The target is a bacterial EthD domain-containing protein with this sequence: MIVLSVLYPKSAGSRFDYEYYLTKHMPLAAARFSSMTKSTVMRGVSAPDGSAAAYEVITLLEFPSAEALAADMAAHGAEVTGDVANATDIQPVLQISEVVEPQGNSLDL

The starting binder is a 115-residue nanobody with this sequence: QLQLVESGGGLVQAGGSMRLSCAASRNFRALLMGWHRQAPGKQRELVAKIAFIFTDYADSVKGRFTISRDNTKNTVYLQMNSLKVEDTAVYYCAAKVYPRKDYYWGQGTQVTVSS

The site combines a helical stretch of the target, M73 to A87, with strand residue L94 and loops around R15 and D89. The binder's CDR2 covers the surface near target A78, CDR1 lies beside target G82 and V84, and CDR3 reaches toward target R15 and N86. Numbering is sequential along each chain and follows no antibody scheme. None of these binders has been made or assayed, so all structures and outcomes are predictions. Each round alters the parent, meaning the best design so far.

Round 1 makes F52L/F54Y in CDR2. Binder F52 touches target L94, while F54 lies against target M73, G77, A78 and T81. Compared with the parent, the variant shows a predicted gain in affinity, and both changes are kept. L52 retains target L94 and adds T81, while Y54 retains the old ring's contacts and adds target L94. The pair may fit this largely nonpolar patch more closely, though this round alone cannot divide the credit.

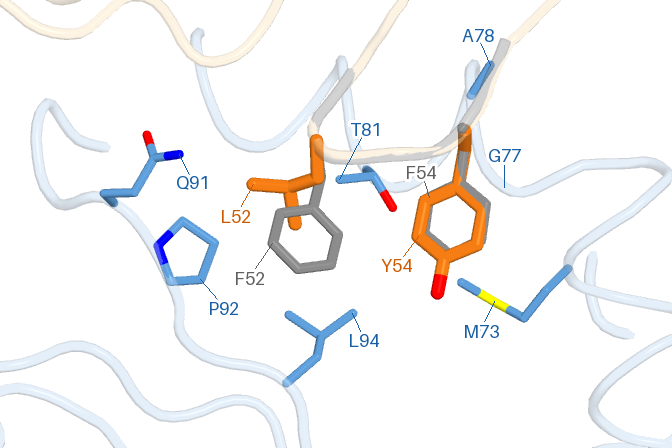
F52L/F54Y is shown with old side chains in gray, new ones in orange, and target residues, including M73, T81 and L94, in blue. Here and below, any dashes link polar atoms that lie close in one sampled model; a bond that most other predictions lack is treated as absent in the text.

Round 2 makes Y54Q/T55A/P99Y. Binder Y54 covers the patch from target M73 to L94, T55 grazes target A78, and P99 meets target R15. With these changes, binding is expected to be much poorer, and the parent stays. No reliable bound arrangement emerges. Replacing a ring with flexible, polar glutamine is a plausible cause, but either other change could contribute.

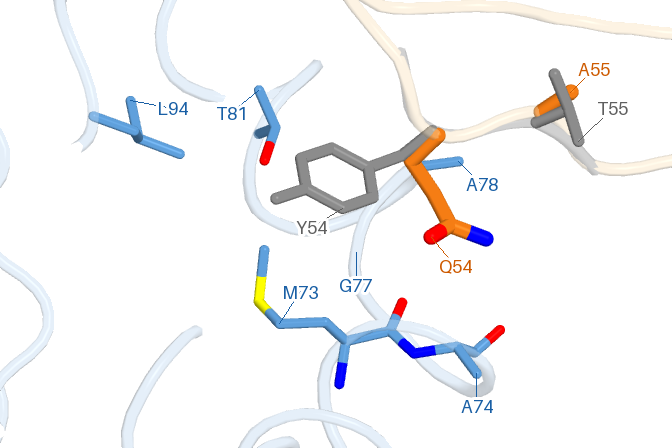
Y54Q and T55A are overlaid on the parent's pose near target M73, A78 and T81.

Round 3 makes Y54F, removing the hydroxyl from the ring that touches target M73, G77, A78, T81 and L94. The result is a predicted affinity gain, and this variant becomes the parent. F54 touches the same residues, so the likely explanation is that the patch prefers a ring without a polar tip. The design now differs from the start only by F52L, which shows that this change is favorable by itself.

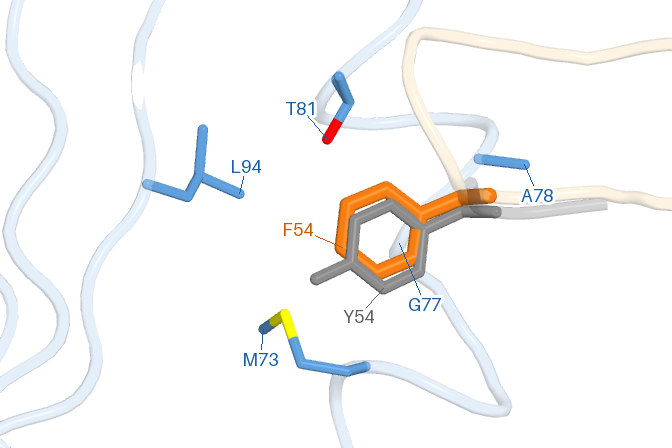
Y54F is shown among target M73, G77, A78, T81 and L94.

Round 4 makes L52M/F54T/Y98L. Binder L52 and F54 share target T81 and L94, while Y98 in CDR3 lies against target R15, D17 and N86 through D89. The substitutions sharply reduce modelled affinity and are dropped. The binder can no longer be placed with confidence, perhaps because rings are lost from both ends of the interface at once.

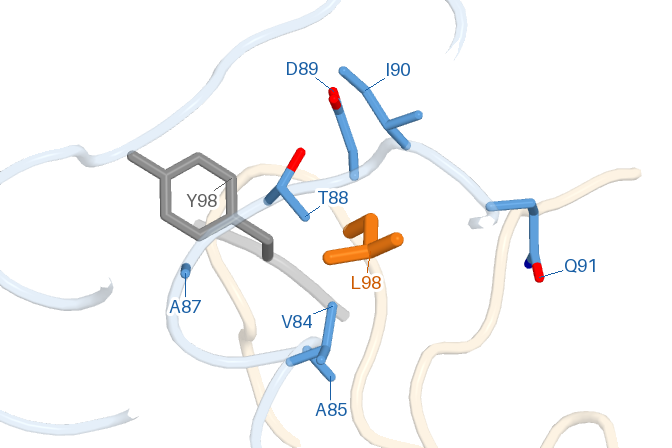
Y98L is overlaid on the parent's pose near target A87, T88 and D89.

Round 5 makes F54H/D56W/Y98G. Binder F54 rests on the target helix, D56 only brushes target A78, and Y98 spans target R15 and D89. The variant is predicted to underperform the parent by a wide margin and is set aside. Its contacts are uncertain. Glycine removes a whole side chain, histidine makes a ring more polar, and tryptophan adds bulk at the rim, any of which might be costly.

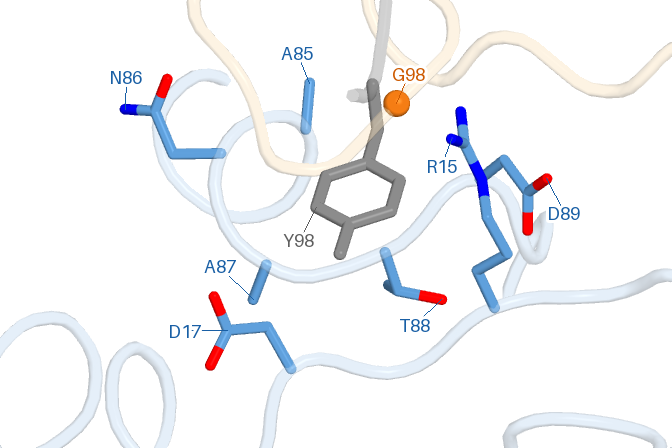
Y98G is shown beside target R15, D17 and A85 through D89.

Round 6 makes A30Y/L32V/Y98R. In CDR1, A30 skims target Q91 and L32 covers target G82, while binder Y98 sits between the target's loops. Relative to the parent, this binder shows a large computed loss of affinity and is not kept. No dependable complex is obtained. Arginine may be a poor substitute for a flat ring so near the positive charge of target R15, although the CDR1 changes cloud that reading.

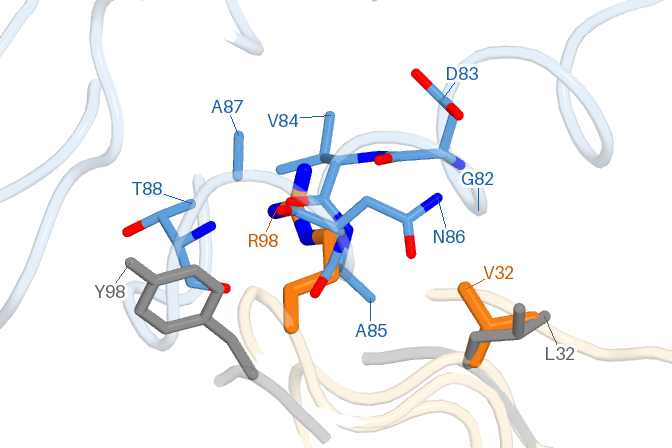
Y98R and L32V are overlaid on the parent's pose along target G82 through T88.

Round 7 makes P99G, at the CDR3 proline that touches target R15. If this change is made, binding is expected to be far poorer, so proline stays. G99 has no lasting contact with the target, and binder K49, over in CDR2, loses its contact with target A78. Proline restricts a backbone whereas glycine frees it, so a looser CDR3 may disturb how the whole binder sits.

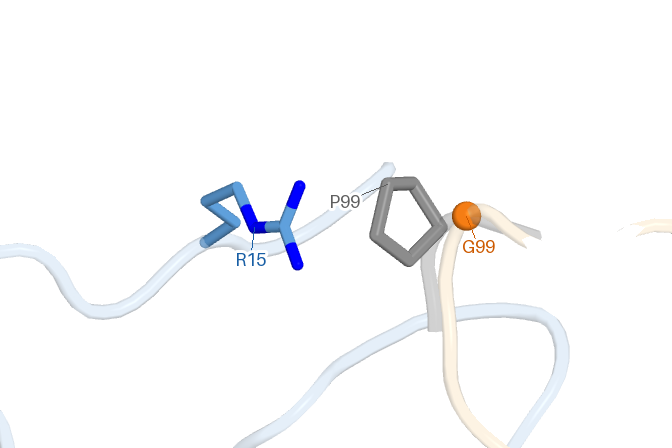
P99G is shown next to target R15.

Round 8 makes Y98L alone, replacing the ring that meets target R15, D17 and N86 through D89. The prediction is a large affinity loss, and the parent stands. The variant has no well-defined position on the target. Here the loss belongs to a single change. Hydrophobicity appears insufficient at this position, probably because branched leucine lacks tyrosine's reach, flat face and hydroxyl.

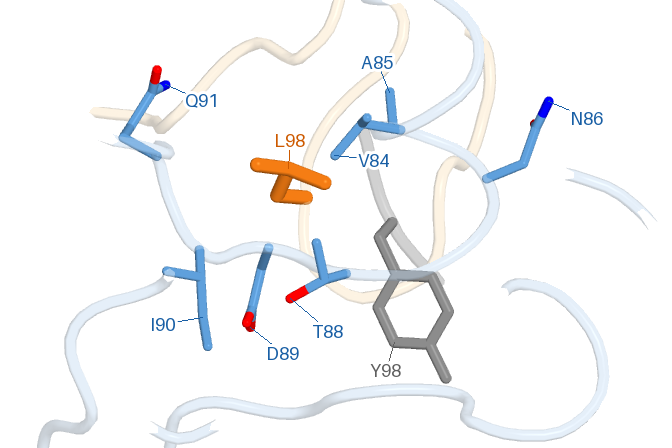
Y98L is overlaid on the parent's pose near target N86, T88 and D89.

Round 9 makes K101R, at a CDR3 lysine with no persistent target contact. The substitution is roughly neutral for predicted affinity, and the parent is unchanged. R101 forms a salt bridge with target D17, lies against target Y20 and N86, and hydrogen-bonds to the N86 backbone. New contacts need not bring a net benefit: the cost of desolvating and ordering a long charged side chain may offset them.

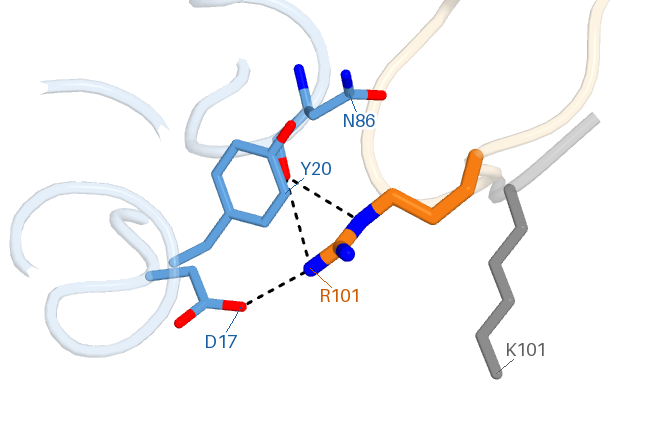
K101R is shown with target D17, Y20 and N86.

Round 10 makes L31K/L52F/Y98F. Binder L31 nestles among target T81, V84, A85 and P92, L52 touches target T81 and L94, and Y98 lines the target's loops. The variant is predicted to fall far short of the parent and is discarded. Its placement is unresolved. Lysine brings charge into a mostly nonpolar spot, and L52F reverses a favorable change, so the missing tyrosine hydroxyl cannot be singled out.

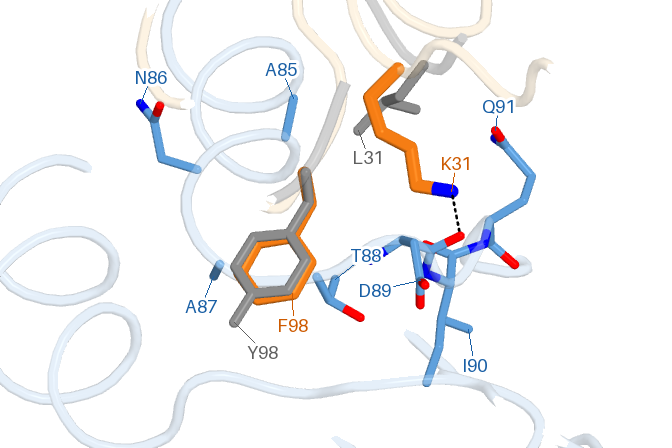
Y98F and L31K are shown along target A85 through Q91.

Round 11 makes L32H/T55V. Binder L32 rests on target G82, and T55 has only glancing contact with target A78. Against the parent, the variant shows a loss of predicted affinity, and neither change is kept. H32 still covers target G82 and adds a hydrogen bond to its backbone, V55 remains marginal, and binder L52 gains target Q91. These contacts do not explain the loss, though partly burying a polar histidine could carry a cost.

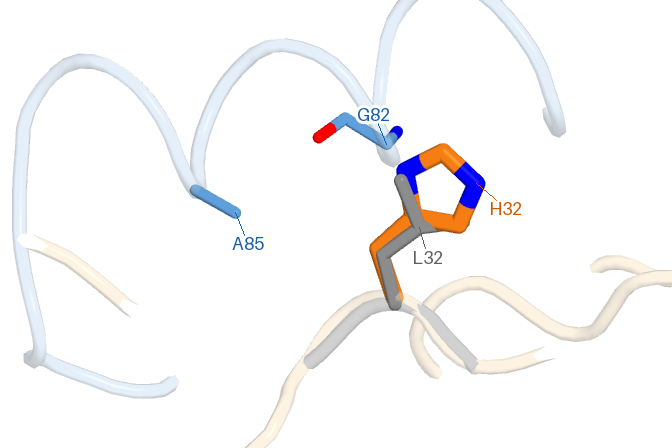
L32H is shown near target G82 and A85.

Round 12 makes L32S/F54E/T55M. All three binder residues face the target helix, L32 at G82, F54 around G77, and T55 lightly at A78. Binding is expected to be much weaker, and the parent remains. No trustworthy geometry is available. A likely contributor is glutamate's charge, which has no partner in the patch that F54 covers, and serine also gives up nonpolar surface.

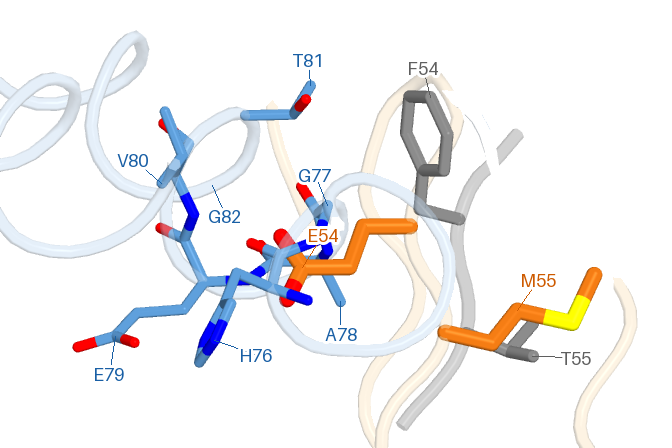
F54E and T55M are overlaid on the parent's pose along target H76 through G82.

Round 13 makes L31F/L52H/Y98F. Binder L31 and L52 both touch target T81, and Y98 contacts the target loops at R15 and T88. The computed result is a steep loss of affinity, so the changes are dropped. The mode of binding is unclear. Crowding at position 31, polarity at 52 or loss of the hydroxyl at 98 could each be responsible.

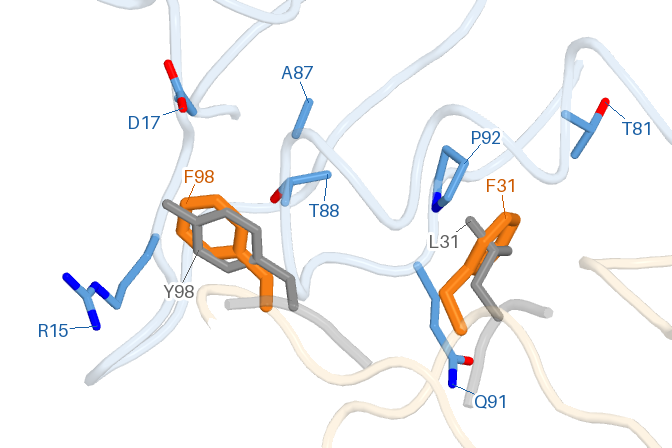
Y98F and L31F are shown with target R15, D17, T81, T88 and P92.

Round 14 makes L31P, at the leucine touching target T81, V84, A85 and P92. The substitution greatly reduces predicted affinity, and leucine is retained. No convincing complex forms in the prediction. Proline is shorter, lacks a backbone NH and constrains the loop, so it may both vacate the contact and distort CDR1.

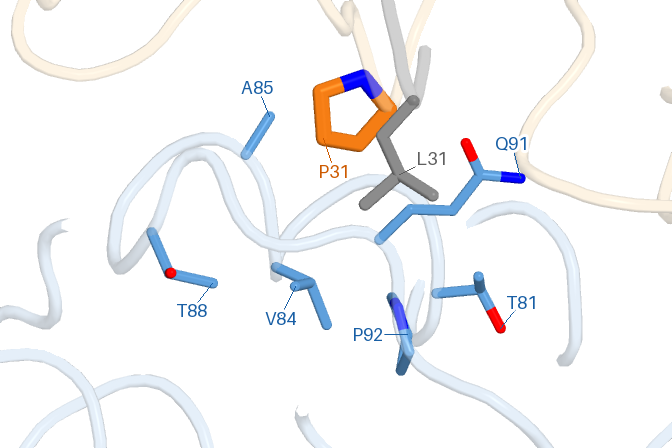
L31P is shown among target T81, V84, A85 and P92.

Round 15 makes A30P/F54W/K101R. Binder A30 grazes target Q91, F54 covers target M73, G77, A78, T81 and L94, and K101 has no stable partner. The variant is predicted to outbind the parent, and all three changes are carried forward. P30 stays peripheral, W54 covers the same patch, and R101 makes the contacts seen in round 9. Meanwhile binder L31 loses target A85, and binder P99 loses target R15. Because K101R alone is about neutral, the gain may come from the broader ring, a stiffer CDR1 or the combination.

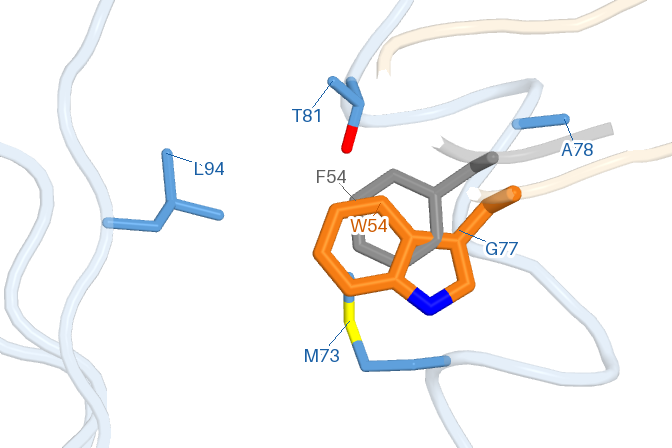
F54W is shown against target M73, G77, A78, T81 and L94.

Round 16 makes A51T/Y98W. Binder A51 sits against target A78 and T81, and Y98 now touches target R15 and N86 through D89. Compared with the parent, the variant shows a large loss of modelled affinity and is not adopted. Its contacts cannot be assigned reliably. Both changes add bulk, so either may overfill a close-fitting space.

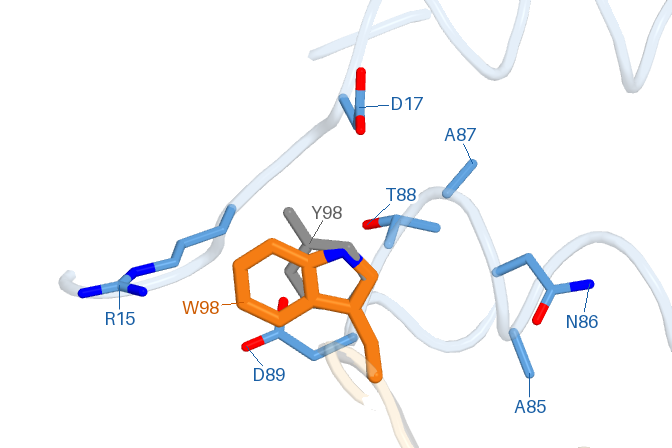
Y98W is shown beside target R15, D17 and A85 through D89.

The best design overall is that of round 15, which differs from the start by A30P/F52L/F54W/K101R. Its interface is modelled with confidence, and it is predicted to bind far better than the starting binder.

Its sequence is: QLQLVESGGGLVQAGGSMRLSCAASRNFRPLLMGWHRQAPGKQRELVAKIALIWTDYADSVKGRFTISRDNTKNTVYLQMNSLKVEDTAVYYCAAKVYPRRDYYWGQGTQVTVSS

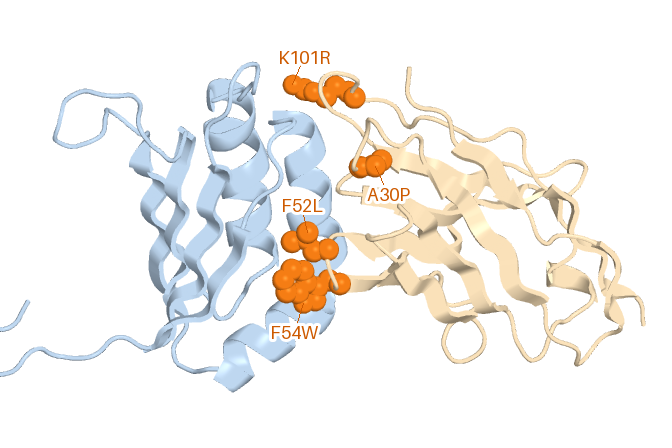
The whole complex is shown with the target in pale blue, the binder in pale orange, and side chains that differ from the start as orange spheres.

The predictions favor a binder that covers the target's helix with nonpolar side chains. Target G77 and A78 are small, which probably leaves room for a broad ring at binder position 54: phenylalanine ranks above tyrosine, and tryptophan appears in the best design. Leucine is preferred to phenylalanine at binder position 52, where it spans target T81 and L94. Binder L31, L32 and the small A51 complete this surface.

In CDR3, the predictions favor keeping Y98 against target R15 and N86 through D89, with P99 beside it, probably to hold the loop's shape. Every variant lacking Y98 fares far worse, although only leucine is examined alone. Polar contacts border this core, from binder K96 to target N86, from the binder R29 backbone to target Q91, and from binder R101 to target D17, though K101R brings no clear gain by itself.

The clearest changes to avoid are L31P, Y98L and P99G. On the weaker evidence of combined changes, the predictions also disfavor polar or charged replacements for binder L31, L32 and L52, smaller polar or charged residues at position 54, and added bulk at 51 and 98 together.